# Recognition of a SpoIIAA-like protein by a helical minibinder

The target was a SpoIIAA-like protein from Flavobacteriaceae.

Target sequence: MCVINKWESEGFIYEASGIVTTDEIIEATEAFYNVPEGFVPRYQIVNALKVEDIYYNPVELVNIAADDLAFSRKYPEMKIALIAKEGPVMDNMMKYLKISWAINNAWEFRVFSSLDAARDWLGLIPA

Starting binder sequence: NNRERIIQIIGLIIAREILEAQLKIEIKNLKKRIKEVEKEQGKESKEAKALRKELRAAFRALRKIRKYIGEAIADLKEAIRAQ

Backbone model:
């Protein structure tokens, strides 16, 4: 069991745990692409703090970034917060960020080590 | 600033060309692995089928990267002409 996702009023949250497979990542991104009627997303939060291990290969990262680029034509001003604990999962998030910047430079990607830091960056922390 | 835009586009072209080279290496490695698995396990083995699926995904990614490189080159030409 790896992935829970839901829509918020202004964005999408993707919660992952345990060992995450490429197929699970693809399935979660497809859920994000199915924007509910009337929603205009401003952000995606990828919370991987509970992830123990995740494996990417460059083929899958390129294809994910290409799908994101296609989606960005409809929603060009997105902020993507990637959250992981320090260590190997963080290193893999940085690889994803670099490939995404090379392909989909329409969106703003940033990596964090806590959910609170990510929500602050997104302007979601209550005053 | 048009100069900063030109520099950024050149950076994108370089990054995308590095990705293209990585994909070509991955495709070469997948082709070798497929030959080995098919010889050892047969073309209809579960592993051979999975590897051929990976190879198809790699060719799709390569086609996309080549398209994005062409688009960045077109953007660069436009930016230079605008100077």
């Amino acid at each position: 069991m790896c992935v829970i996702n839901k829509w918020e009023s202004e964005g999408f949250i993707y919660e992952a745990s345990g060992i995450v497979t490429t197929d699970e990542i693809i399935e979660a991104t497809e859920a994000f692409y199915n924007v509910p009627e009337g929603f205009v997303p401003r952000y995606q939060i990828v919370n991987a703090l509970k992830v123990e291990d995740i494996y990417y290969n460059p083929v899958e990262l390129v294809n994910i970034a290409a799908d994101d680029l296609a989606f960005s034509r409809k929603y060009p001003e997105m902020k993507i917060a990637l959250i992981a604990k320090e260590g190997p999962v963080m290193d893999n998030m940085m690889k994803y960020l670099k490939i995404s910047w090379a392909i989909n430079n329409a969106w703003e990607f940033r990596v964090f080590s806590s959910l609170d830091a990510a929500r602050d960056w997104l302007g979601l922390i209550p005053a | 600033n048009n100069r900063e835009r030109i520099i950024q586009i050149i950076g994108l072209i370089i990054a995308r060309e590095i990705l293209e080279a990585q994909l070509k290496i991955e495709i070469k490695n997948l082709k070798k692995r497929i030959k080995e698995v098919e010889k050892e396990q047969g073309k209809e083995s579960k592993e051979a089928k999975a590897l051929r699926k990976e190879l198809r995904a790699a060719f799709r990614a390569l086609r996309k990267i080549r398209k994005y490189i062409g688009e960045a080159i077109a953007d660069l030409k436009e930016a230079i002409r605008a100077q």

All structures and binding effects described here were predicted by computation, and none was measured experimentally.

## The surface around target V59 and N63

The first candidate combined two substitutions in the binder, L to Y at position 23 and A to H at position 61. It came out far behind the starting design in the prediction. Originally, L23 in the binder's first helix rested against target V59, and A61 in its second helix against target V62. With both enlarged, no reliable complex could be modelled. Crowding was a plausible cause, but could not be assigned to either substitution. The starting design remained the baseline.

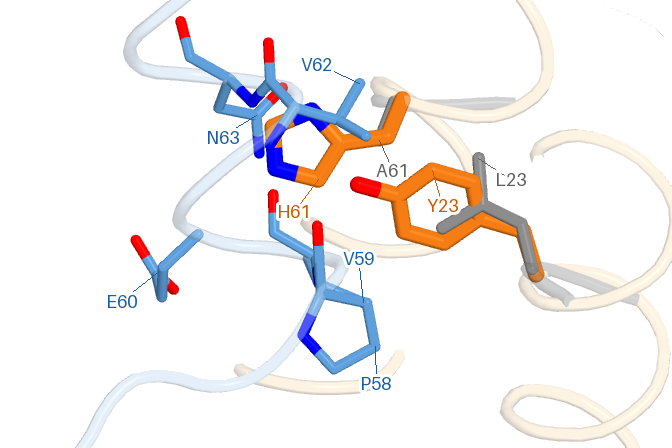
Binder substitutions L23Y and A61H, overlaid on the earlier pose near target V59, V62 and N63, with old side chains gray, new ones orange and target residues blue. Throughout, dashed lines are the polar contacts of just the one model drawn; the text goes by what most predictions agree on, which may be fewer bonds.

Substituting A to L at position 57, in the second helix, was predicted to be neutral. The backbone of binder A57 had formed a hydrogen bond with target N63, whereas the leucine only grazed target V59 and N63. The extra hydrocarbon apparently found little to bury itself against, and alanine was retained.

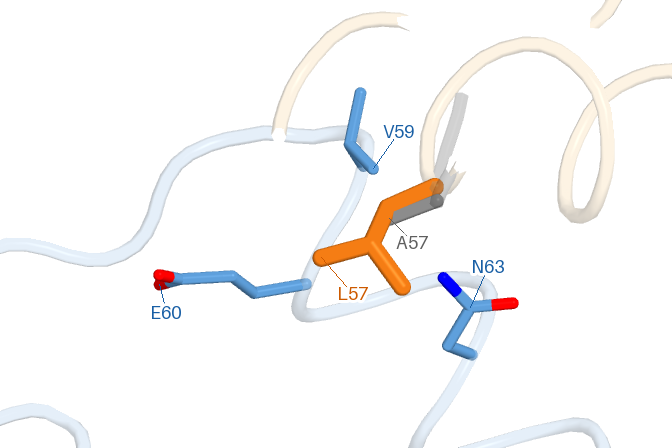
Binder substitution A57L beside target V59, E60 and N63.

## The hydrophobic patch at target I99, A102 and I103

With A to L at position 15, in the first helix, predicted affinity was lower. Binder A15 had made only glancing contact with target A102, and the leucine variant had no dependable binding mode. This suggested that a light contact need not mean there is room to fill. The substitution was dropped.

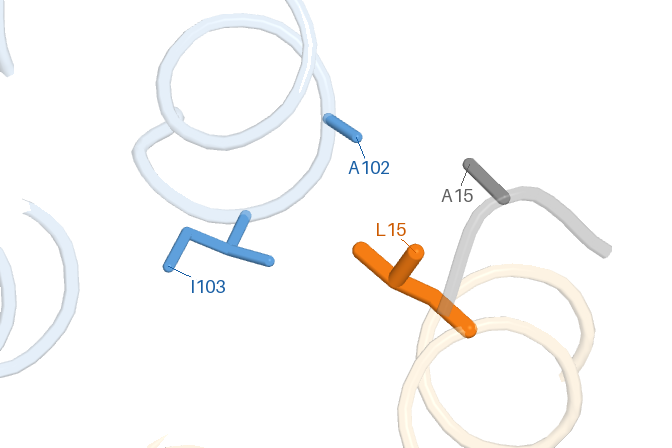
Binder substitution A15L near target A102 and I103.

One helical turn along, L to I at position 19 improved the modelled interface and became part of the baseline. Binder L19 had lain against target I99 and I103, while isoleucine kept only the I99 contact, so added contacts did not explain the gain. Isoleucine is similarly hydrophobic but branches closer to the backbone, a shape that may have suited the patch better.

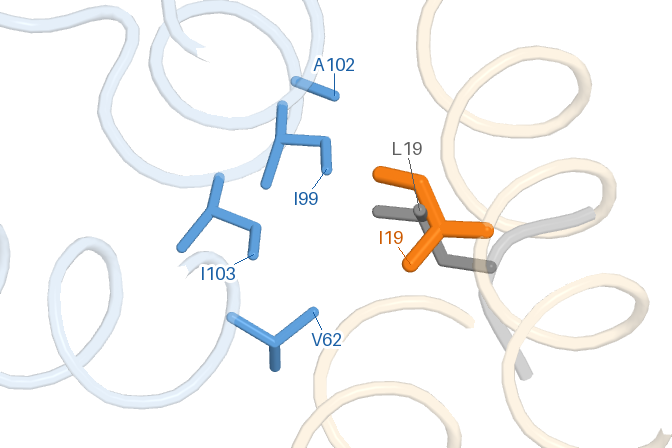
Binder substitution L19I among target V62, I99, A102 and I103.

The next candidate paired I to V at position 19 with A to W at position 58, and the modelled interface deteriorated. The shorter valine lost target I99 and merely brushed V62 and A102. Tryptophan, in the second helix, met target V59 as alanine had. Elsewhere, binder A15 gained packing with target A102, and binder E54 packed and hydrogen-bonded with target N57. However, binder L12 and R16 lost their hold on target A102, and binder L23 left target V59. Either substitution could have caused this apparent shift, and neither was kept.

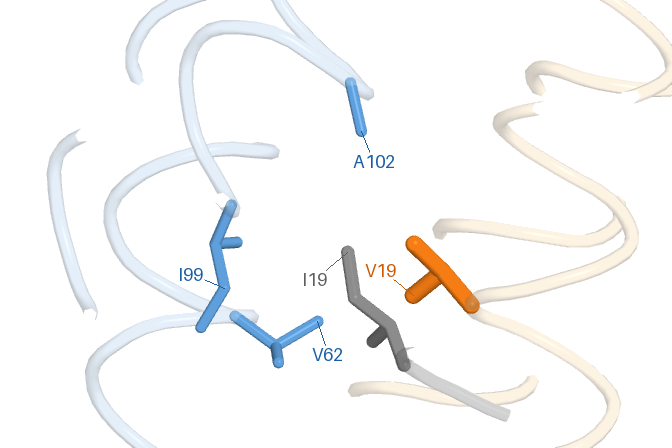
Binder substitution I19V with target V62, I99 and A102.

A to G at position 15 was predicted to be beneficial, and this candidate became the baseline. Binder A15 had skimmed target W101 and A102; glycine skimmed only A102. Binder I19 exchanged target I99 for V62 and I103, and binder K53 gained a salt bridge to target D23, while binder L12 and L23 lost packing with target A102 and V62, respectively. Glycine usually costs a helix some stability, but together with the leucine result, this suggested that minimal bulk here let the helix settle more favorably.

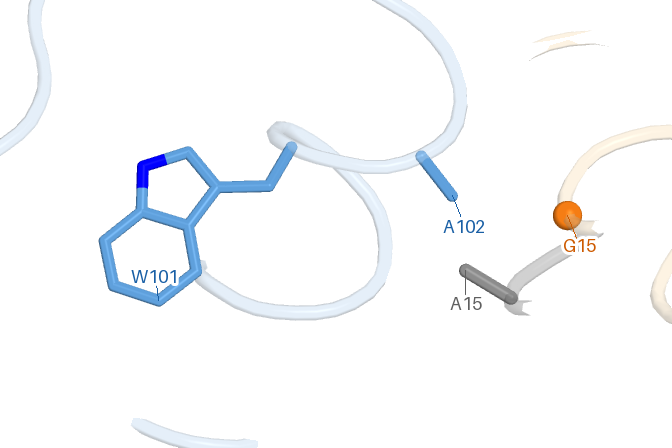
Binder substitution A15G next to target W101 and A102.

## Farther along the first helix

Predicted affinity was lower after I to K at position 27, so isoleucine stayed. Neither side chain contacted the target consistently, and binder L23 even regained its packing with target V62. The contacts therefore did not account for the decline. The isoleucine may have supported the binder's own fold in a way that charged lysine could not.

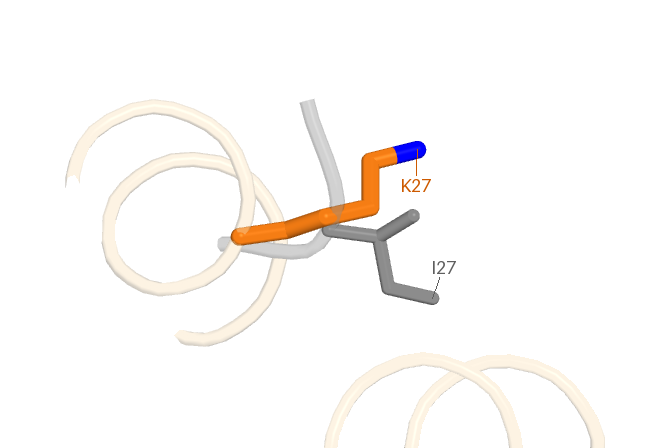
Binder substitution I27K, with no target residue close enough to draw.

K to A at position 35 left predicted affinity essentially unchanged. Neither residue maintained contact with the target, so the lost positive charge had no evident role in recognition. The baseline kept its lysine.

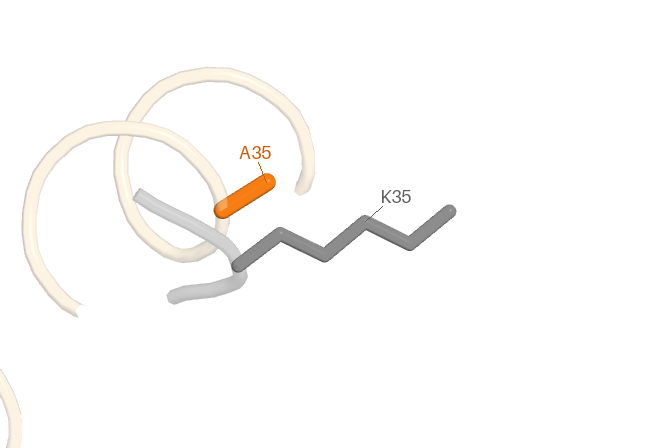
Binder substitution K35A, with no target residue in the vicinity.

## The central patch and its charged margins

A candidate carrying I to F at position 19 fell far behind in the prediction and was discarded. Binder I19 had nestled against target V62 and I103, but with phenylalanine the complex could not be placed with confidence. Hydrophobicity alone was evidently insufficient: in these surroundings, a broad, rigid ring probably fitted less readily than a branched aliphatic chain.

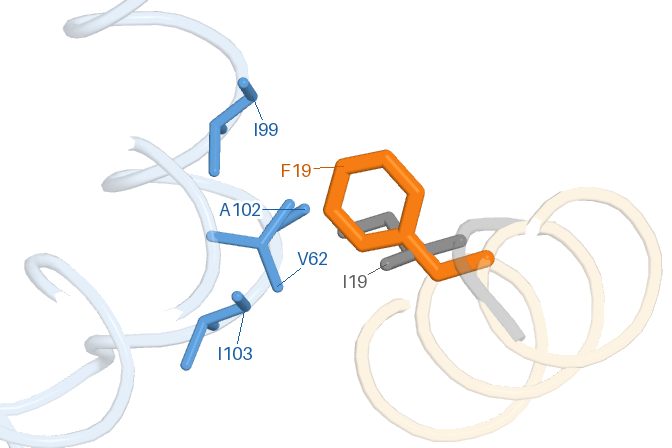
Binder substitution I19F, overlaid on the earlier pose with target V62, I99, A102 and I103.

Two second-helix substitutions, K to Y at position 53 and E to K at position 71, were together predicted to be strongly deleterious. Binder K53 had formed a salt bridge with target D23, and binder E71 another with target R73. Tyrosine removed the charge from the first pair, and lysine would have brought like charges together in the second. No reliable pose emerged, consistent with lost charge complementarity, although the separate effects were unresolved. The baseline was unchanged.

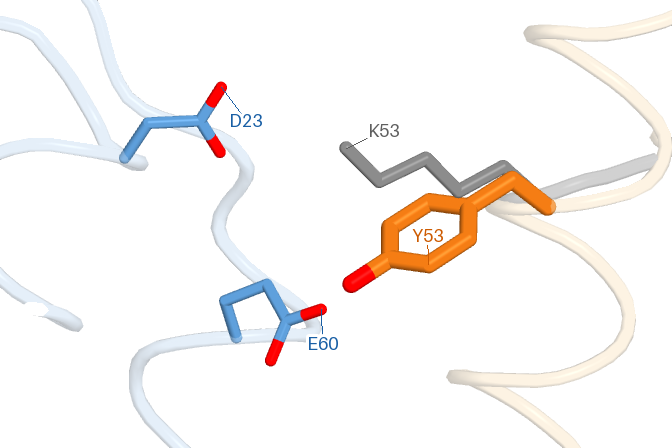
Binder substitution K53Y, overlaid on the earlier pose near target D23 and E60.

## The periphery of the first helix

When E to A at position 26 was combined with Q to H at position 41, predicted affinity was higher, and both entered the baseline. Binder E26 had only just reached target V59, whereas alanine made no persistent contact. Position 41 stayed clear of the target with either residue, and binder L23 lost its packing with target V59. The contacts offered no clear explanation. Removing a carboxylate from beside a hydrophobic residue might have helped, but neither substitution was tested alone.

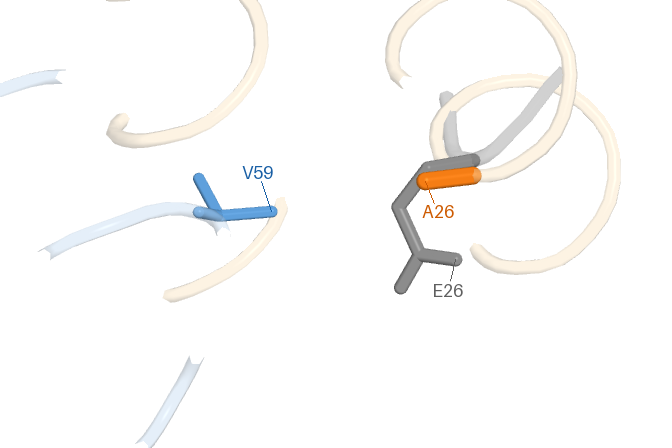
Binder substitution E26A near target V59.

E to Q at position 36 came out level with the baseline in the prediction and was not adopted. Neither the acid nor its uncharged amide engaged the target, in keeping with a position whose charge mattered little.

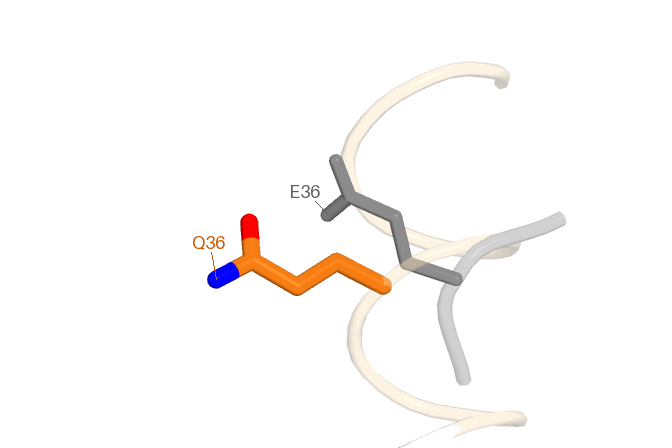
Binder substitution E36Q, with no target residue near enough to show.

## Contacts with target I103, R73 and N63

The modelled interface deteriorated sharply with R to T at position 16 and E to A at position 71. Binder R16 had lain along target I103 and hydrogen-bonded to its backbone, using both the hydrocarbon stem and the polar character of arginine. Binder E71 had paired with target R73. The shorter replacements were unlikely to reproduce these interactions, and the pose became uncertain. Both were rejected, without revealing which mattered more.

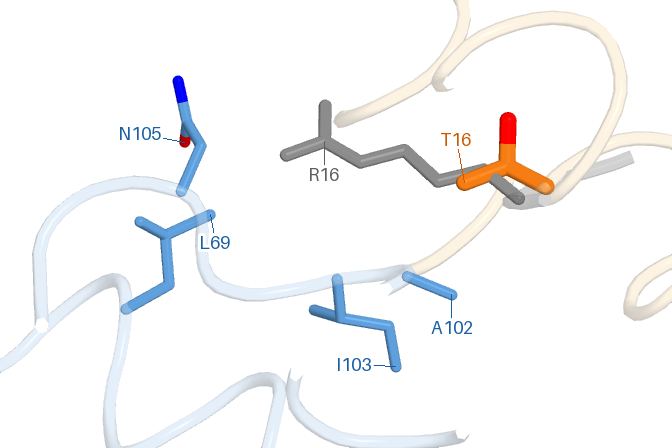
Binder substitution R16T, overlaid on the earlier pose with target L69, A102, I103 and N105.

A to H at position 61, now tested alone, gave much lower predicted affinity. Binder A61 had sat against target V62, with its backbone hydrogen-bonded to target N63; the histidine variant yielded no trustworthy pose. So close an approach probably left no space for a ring, and alanine was retained. Histidine might thus have sufficed to disrupt the first candidate, leaving the effect of tyrosine at binder position 23 unknown.

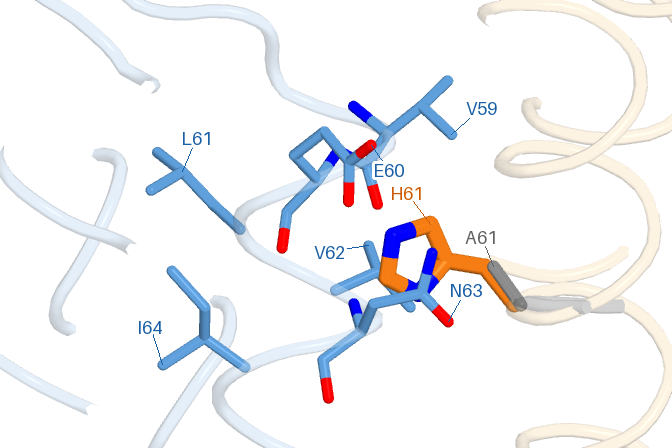
Binder substitution A61H, overlaid on the earlier pose near target V59, E60, V62 and N63.

## The outer positions and the hydrophobic face

Near the end of the second helix, E to A at position 78 was predicted to be neutral. Unlike binder E71, this glutamate had no steady partner on the target, and the alanine found none either. The baseline stood.

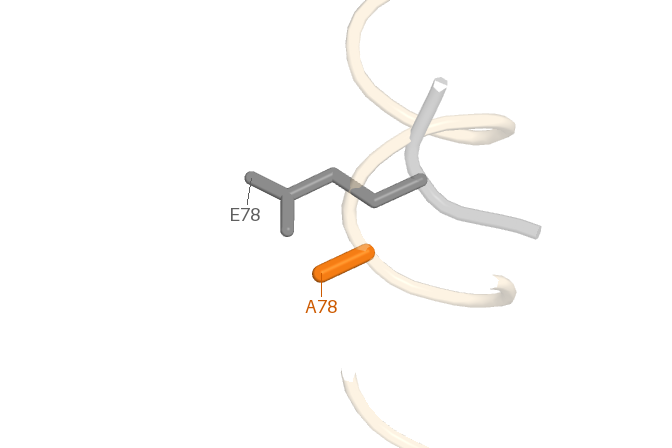
Binder substitution E78A, with no target residue within drawing range.

Another candidate brought together I to K at position 10, L to V at position 23, K to P at position 46 and K to R at position 77. It came out ahead in the prediction, and all four were carried forward. Only position 23 faced the target directly: leucine had grazed target V59 and V62, whereas valine packed against V62. Binder L12, I19 and E54 also gained packing with target I103, A102 and N57, respectively. The compact valine may have allowed closer seating, but indirect effects of the other substitutions could not be excluded.

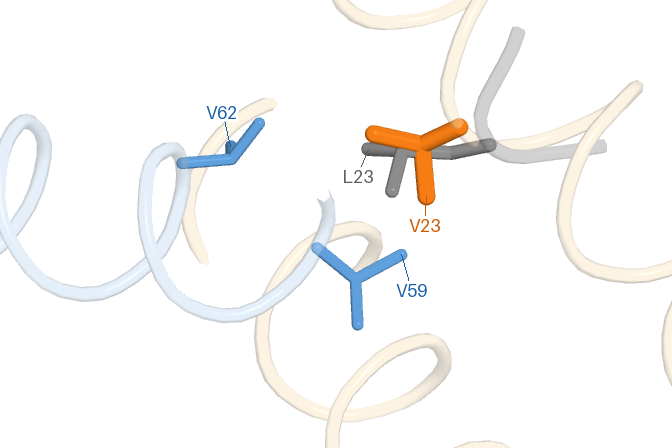
Binder substitution L23V beside target V59 and V62.

The combination of L to T at position 12, R to L at position 16, I to F at position 19 and Y to S at position 68 was predicted to be deleterious and was set aside. Like the leucine before it, binder T12 packed on target I103, and it hydrogen-bonded to that residue's backbone and to target N105. Binder L16 met target L69 and I103 but lacked arginine's hydrogen bond. Phenylalanine was accommodated this time, retaining target I99, A102 and I103 but losing V62.

Binder Y68 had covered target A66 and L69 and hydrogen-bonded to the backbone at A66 and A70, whereas serine scarcely reached L69. Binder Q8 and K64 gained contacts with target N105 and D67, respectively, but binder V23 and A61 lost target V62, and binder I65 lost target I103. The new contacts seemingly failed to offset the lost packing, though no single substitution could be blamed.

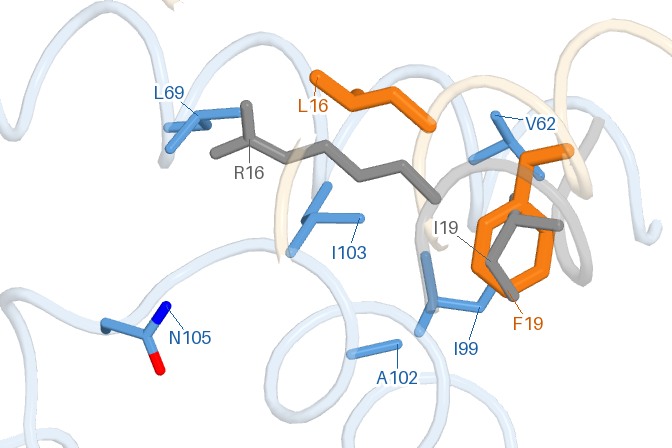
Binder substitutions I19F and R16L among target V62, L69, I99, A102, I103 and N105.

Predicted affinity hardly moved with I to V at position 7, early in the first helix. Neither side chain had lasting contact with the target, so trimming a methyl group appeared inconsequential. Isoleucine was kept.

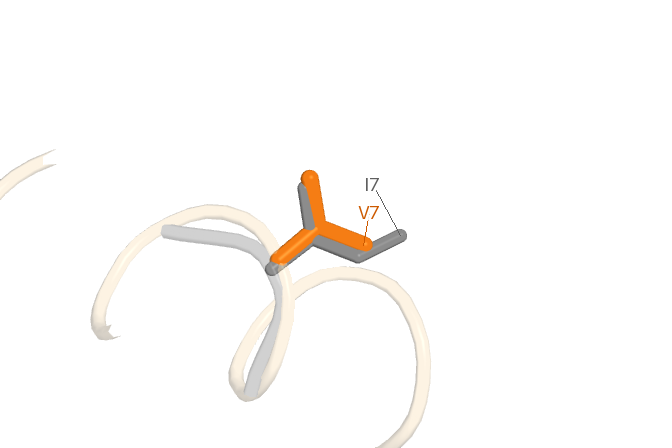
Binder substitution I7V, with no target residue close by.

## What the target asked of a binder

The best design overall carried the binder substitutions I10K, A15G, L19I, L23V, E26A, Q41H, K46P and K77R. It came out far ahead of the starting design in the prediction, with a confidently modelled interface.

Final binder sequence: NNRERIIQIKGLIIGREIIEAQVKIAIKNLKKRIKEVEKEHGKESPEAKALRKELRAAFRALRKIRKYIGEAIADLREAIRAQ

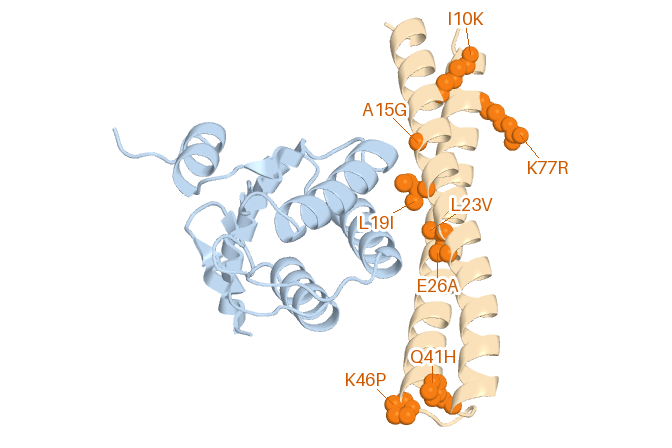
The whole final complex, with the target pale blue, the binder pale orange and side chains that differ from the start as orange spheres.

The predictions favored a closely fitted aliphatic center. Binder I19 spanned target V62, I99, A102 and I103, supported by binder L12, V23 and I65. Where the helices approached the target tightly, small residues were preferred: glycine at binder position 15 and alanine at 61. Binder R16 and Y68 combined packing with hydrogen bonds to the target backbone, although neither was varied alone.

Around this center, the favored design matched charges, pairing binder K53, R60, K64 and E71 with target D23, E60, D67 and R73, respectively. Binder K67 remained near the like-charged target R73, an untested mismatch. Modest substitutions at the noncontacting binder positions 7, 35, 36 and 78 mattered little. The predictions argued against added bulk at binder positions 15 and 61, an aromatic ring at 19, lysine at 27, and combinations that stripped away the flanking salt bridges.